# A helical minibinder against TsaE

The target was TsaE from Actinomycetota, a protein of tRNA threonylcarbamoyladenosine biosynthesis.

Target sequence: MLNARTSSVEQTAQLAAAISQLVTPGDLILLSGDLGAGKTTFTKGFGAALGVSEPITSPTFTLVREYQGRLKLYHLDVYRIEQIEEALDLGLAELLDEGAVTLIEWAQNIANELPADHLEISIELGDGDDDRLYRFALTGARWAARAAALAASLAPWNDASASADR

The starting design was a 77-residue minibinder: SESRRLLIRTLIFAINLFLFGVNDREERREIASRLEARGNAGLVDQFLDILDAADRGDREGFLRRIKAFHADFKASQ

Every structure and outcome described here came from computation, with no experimental measurement.

The binder met the target with its first and fourth helices. Helix 1 ran from an acidic patch (target Glu94, Asp97 and Glu98), across a hydrophobic surface that included Leu63, Ile84, Ala87 and Leu95, to the target loop bearing Phe61. Helix 4 lay alongside, reaching from target Gln83 to Glu94. Each round altered the baseline, the best design up to that point.

## Round 1: Positions 15, 20 and 22

The binder received methionine in place of Ile15, tyrosine in place of Phe20 and asparagine in place of Val22. Ile15 had touched target Leu63, Ile84 and Ala87, Phe20 had lain against Phe61, Thr62 and Arg80, and Val22 had rested on Phe61.

The variant came out ahead in the prediction and became the baseline. Met15 extended its reach to target Leu88, Tyr20 kept the old ring's partners, and Asn22 hydrogen-bonded to the Phe61 backbone. Fuller packing or the new bond may have helped, but the contributions could not be separated.

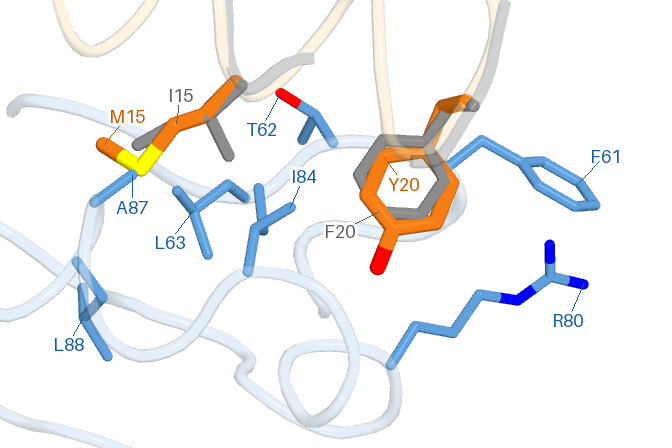
Met15 in place of Ile15 and Tyr20 in place of Phe20, near target Phe61, Leu63, Ile84 and Leu88, with old side chains gray, new ones orange and target residues blue. These views use one predicted model apiece and draw its polar contacts as dashes; some don't hold up in repeat predictions, and the text doesn't count them.

## Round 2: Position 12

Phenylalanine went in place of binder Ile12, which had touched only target Val64.

Predicted affinity was higher, and the substitution was carried forward. The ring reached target Leu63, Val64, Leu76, Leu88, Gly91 and Leu95. It apparently filled a hydrophobic pocket that isoleucine had left largely empty, outweighing hydrogen bonds lost by binder Asn16.

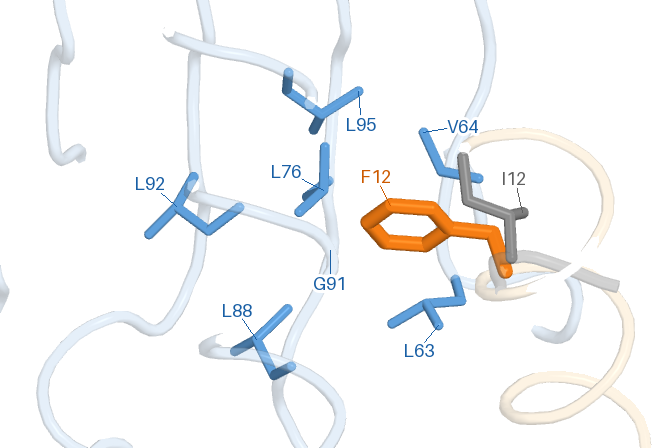
Phe12 in place of Ile12, among target Leu63, Val64, Leu76, Leu88 and Leu95.

## Round 3: Positions 4, 7 and 63

This variant carried lysine in place of Arg4, valine in place of Leu7 and valine in place of the binder's Leu63. Arg4 had formed salt bridges with target Glu94 and Asp97, Leu7 had touched Glu94, and Leu63 had covered Ile84 and Ala87.

The predicted effect was neutral, and the baseline stood. Lys4 preserved the salt bridges, Val7 still met Glu94, and Val63 exchanged Ala87 for Glu86. These conservative substitutions seemed to do much the same work as the originals.

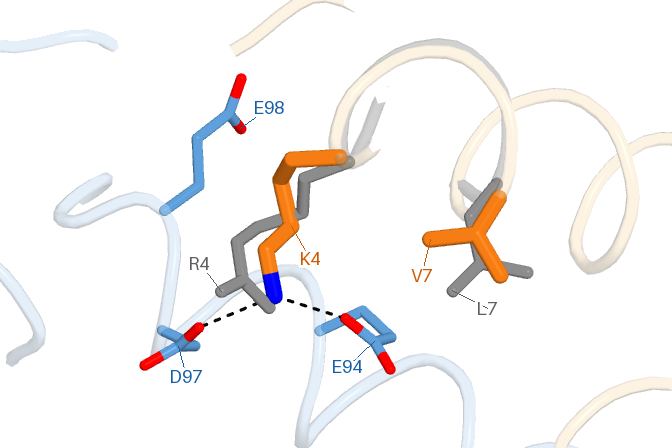
Lys4 in place of Arg4 and Val7 in place of Leu7, beside target Glu94, Asp97 and Glu98.

## Round 4: Positions 4, 19 and 59

The substitutions were isoleucine in place of Arg4, arginine in place of Leu19 and serine in place of Arg59. Arg4 had engaged the acidic patch, Leu19 had nestled among target Leu63, Arg80, Ile81 and Ile84, and Arg59 had hydrogen-bonded to the Gln83 backbone.

The design was predicted to bind far worse. Ile4 made no salt bridges, and Ser59 only grazed Gln83. Arg19 paired with target Glu82, but lost Leu63 and Ile81 and brought its positive charge near Arg80. Charge at this largely hydrophobic site was a plausible cause, though not an isolated one.

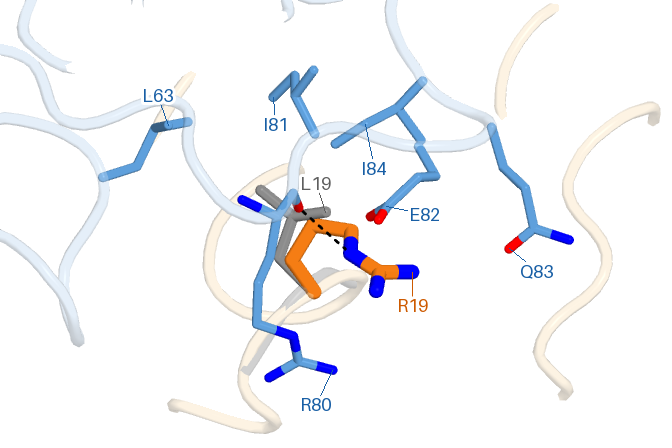
Arg19 in place of Leu19, near target Arg80, Ile81, Glu82 and Ile84.

## Round 5: Position 22

Histidine was put in place of binder Asn22, a loop residue hydrogen-bonded to the backbone of target Phe61.

Predicted affinity was about the same, so asparagine stayed. His22 kept the bond and also leaned against Phe61, an extra contact that seemed to matter little.

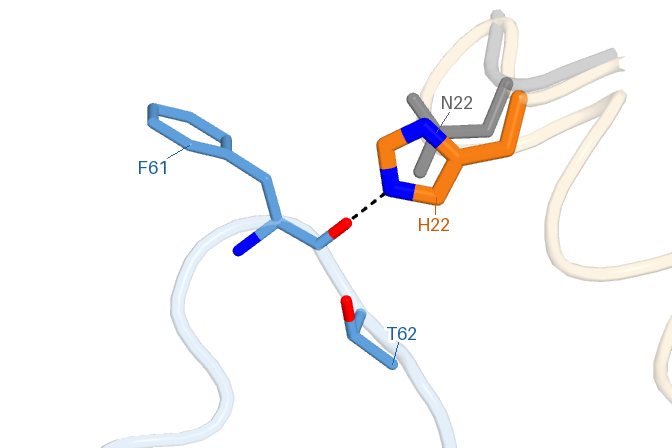
His22 in place of Asn22, beside target Phe61 and Thr62.

## Round 6: Position 4

The binder took asparagine in place of Arg4, the partner of target Glu94, Asp97 and Glu98.

The variant finished level in the prediction and was not kept. Asn4 hydrogen-bonded to Glu98 and the Glu94 backbone. The salt bridges thus appeared dispensable, at least when other polar contacts replaced them.

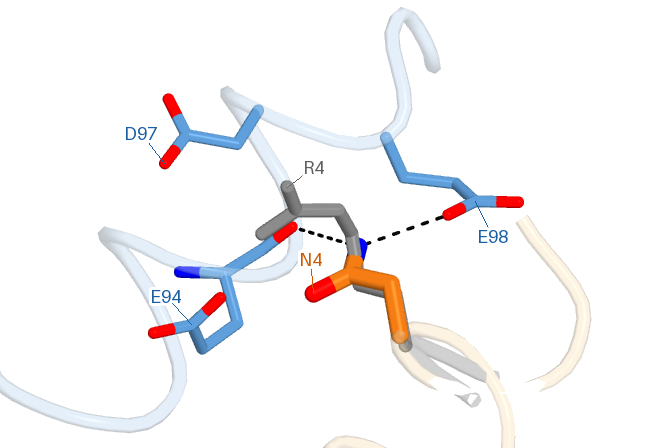
Asn4 in place of Arg4, facing target Glu94, Asp97 and Glu98.

## Round 7: Position 63

Isoleucine stood in place of the binder's Leu63, which had touched target Ile84 and Ala87.

By the score, it was neither superior nor inferior. Ile63 met Glu86 instead, and binder Arg59 lost its bond to Gln83, suggesting that this part of helix 4 did not need an exact fit.

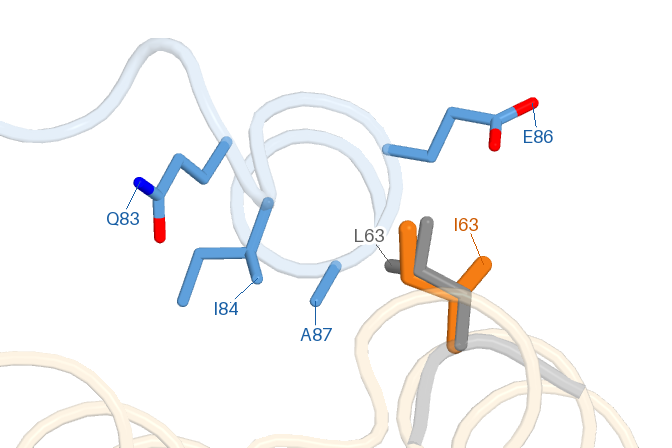
Ile63 in place of binder Leu63, near target Ile84, Glu86 and Ala87.

## Round 8: Positions 7, 12 and 62

Tyrosine entered in place of both Leu7 and Phe12, with isoleucine in place of Phe62. Leu7 had touched target Glu94, Phe12 had occupied the pocket, and Phe62 had rested on Ile84.

This combination came out far behind in the prediction. Neither Tyr7 nor Ile62 held a consistent contact with the target, and Tyr12 remained in the pocket but lost Leu76. Burying a hydroxyl among leucines was probably costly, although the other substitutions could have shared the blame.

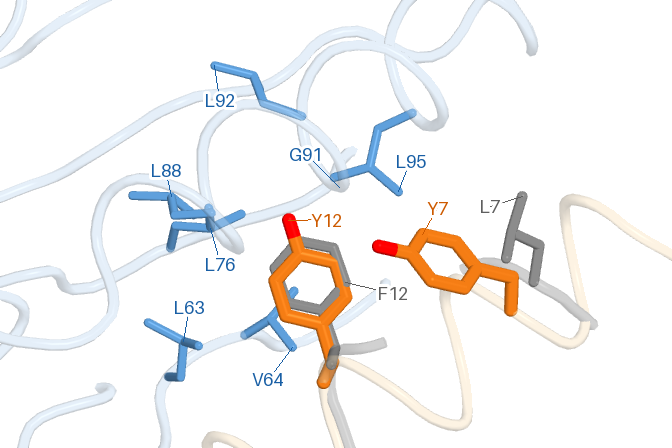
Tyr12 in place of Phe12 and Tyr7 in place of Leu7, shown with target Leu63, Leu76, Leu88 and Leu95.

## Round 9: Position 22

Isoleucine was tried in place of binder Asn22, whose partner had been the target's Phe61 backbone.

The design was predicted to bind about as well as the baseline. Ile22 gave up the hydrogen bond and settled against Thr62, so that bond was unlikely to explain the gain of round 1 alone.

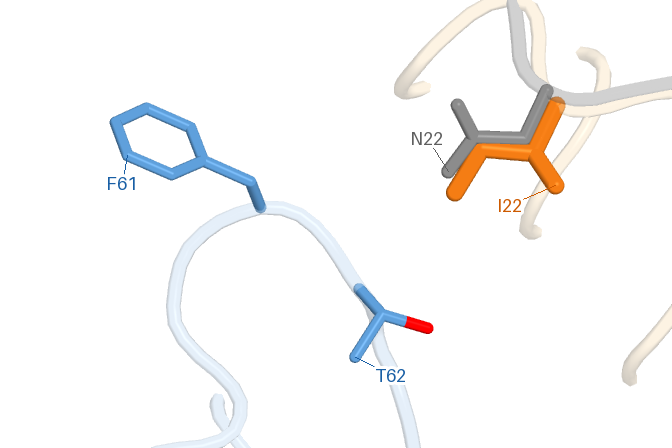
Ile22 in place of Asn22, next to target Phe61 and Thr62.

## Round 10: Position 62

Tyrosine went in place of binder Phe62, a neighbor of target Ile84.

The predicted effect was negligible. Tyr62 kept the Ile84 contact, presumably because the ring did the packing and the hydroxyl found room.

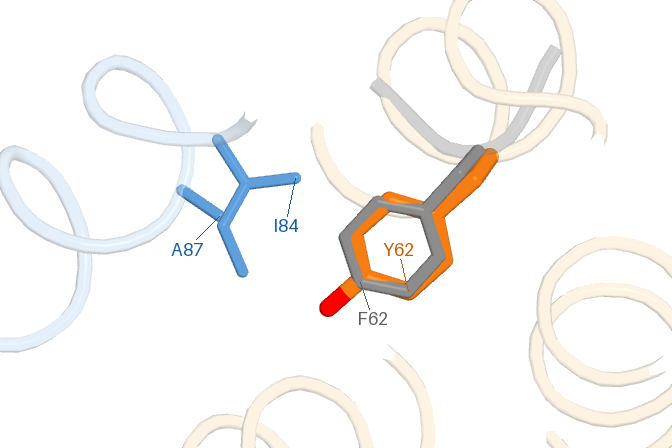
Tyr62 in place of Phe62, near target Ile84 and Ala87.

## Round 11: Position 67

The binder received arginine in place of Lys67, which had formed a salt bridge with target Glu86.

Predicted affinity hardly moved, and the baseline held. Arg67 made the same bridge, so either positive side chain seemed adequate.

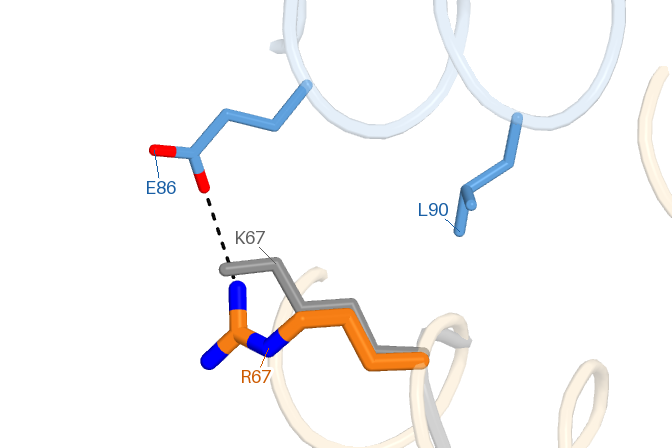
Arg67 in place of Lys67, with target Glu86 and Leu90.

## Round 12: Position 12

Aspartate was placed in the binder in place of Phe12, whose ring had spanned the target's pocket from Val64 to Leu95.

The predicted effect was strongly negative. Asp12 contacted only Val64, hydrogen-bonding to its backbone. The short, charged side chain left the pocket's leucines uncovered and probably paid a price for shedding water. This time the loss could be assigned to position 12 alone.

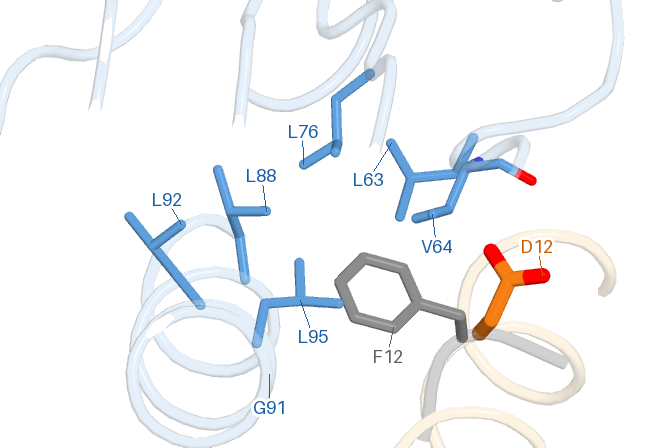
Asp12 in place of Phe12, with target Val64, Leu76, Leu88 and Leu95.

## Round 13: Positions 4, 8 and 18

This round combined lysine in place of Arg4, phenylalanine in place of Ile8 and glycine in place of Phe18. Arg4 had bridged to target Glu94 and Asp97, Ile8 had touched Tyr74, Glu94, Leu95 and Glu98, and Phe18 had covered Ile84.

The result was far inferior by the score. Lys4 held only Asp97, Phe8 kept isoleucine's partners, and Gly18 lost touch with the target. Since lysine had been tolerated in round 3, the likelier causes were glycine, which removed packing and tends to destabilize helices, or the added bulk of Phe8.

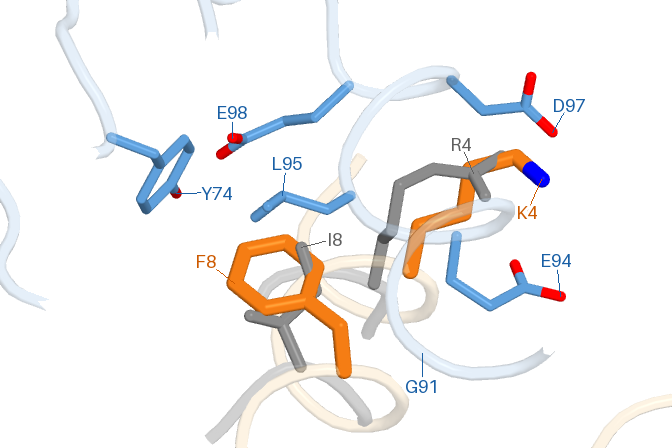
Phe8 in place of Ile8 and Lys4 in place of Arg4, near target Tyr74, Glu94, Leu95 and Asp97.

## Round 14: Positions 7, 63 and 74

The binder carried phenylalanine in place of Leu7, valine in place of Leu63 and glutamate in place of Lys74. Leu7 had touched target Glu94, Leu63 had met Ile84 and Ala87, and Lys74 had formed a salt bridge with Glu94.

Predicted affinity was lower. Phe7 still reached Glu94 and Val63 behaved as in round 3, but Glu74 set one negative charge beside another. Repulsion from Glu94 was the most plausible explanation, though it was not tested alone.

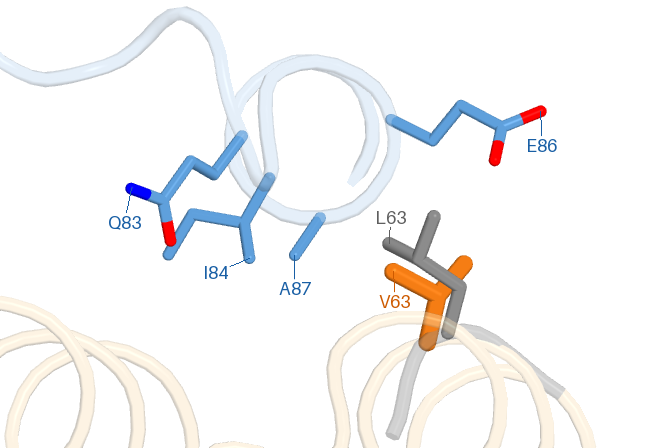
Val63 in place of binder Leu63, near target Ile84, Glu86 and Ala87.

## Round 15: Position 74

Asparagine went in place of binder Lys74, a salt-bridge partner of target Glu94.

The variant drew even in the prediction and was set aside. Asn74 scarcely reached Glu94, which suggested that losing this bridge cost little and had not by itself caused the previous round's decline.

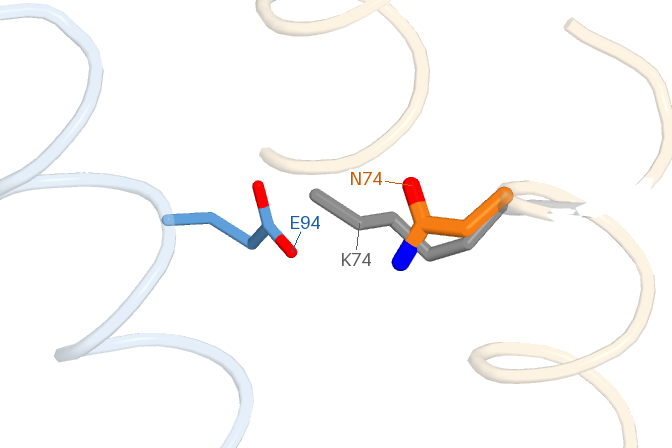
Asn74 in place of Lys74, beside target Glu94.

## Round 16: Position 7

Arginine was introduced in place of binder Leu7, which had lain against target Glu94.

The design was predicted to bind neither better nor worse, and leucine stayed. Arg7 formed a salt bridge with Glu94 while binder Lys74 lost its own, so one ion pair apparently just replaced another.

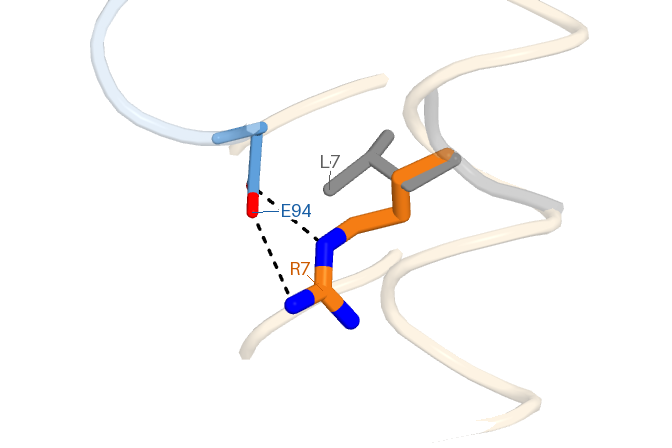
Arg7 in place of Leu7, beside target Glu94.

## The final design

The best design was that of round 2, carrying Phe12, Met15, Tyr20 and Asn22. It was predicted to bind far better than the start, and its interface was modelled with confidence.

Final sequence: SESRRLLIRTLFFAMNLFLYGNNDREERREIASRLEARGNAGLVDQFLDILDAADRGDREGFLRRIKAFHADFKASQ

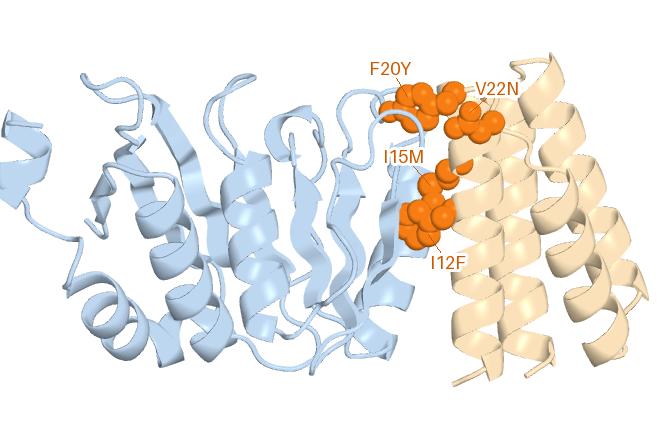
The final complex, with the target pale blue, the binder pale orange and the side chains that differ from the start as orange spheres.

## What the target wanted from a binder

The predictions favored a hydrophobic face on helix 1, anchored by phenylalanine at binder position 12 in the pocket formed by target Leu63, Val64, Leu76, Leu88, Gly91 and Leu95. Isoleucine did less well there, and aspartate far worse. The best design surrounded this anchor with Ile8, Met15, Phe18, Leu19 and Tyr20, and set an aromatic ring at position 62 against target Ile84, although support for the helix 1 neighbors came only from combined substitutions.

The margins were more permissive. Binder position 4 accepted positive or neutral polar residues, position 22 polar or hydrophobic ones, position 63 branched aliphatic ones, and position 67 lysine or arginine. Rearranging salt bridges around target Glu94 brought no predicted gain.

The clearest thing to avoid was a small, charged residue at position 12. With less certainty, the predictions also disfavored tyrosine there, arginine at 19, glycine at 18 or extra bulk at 8, and an acidic side chain facing target Glu94.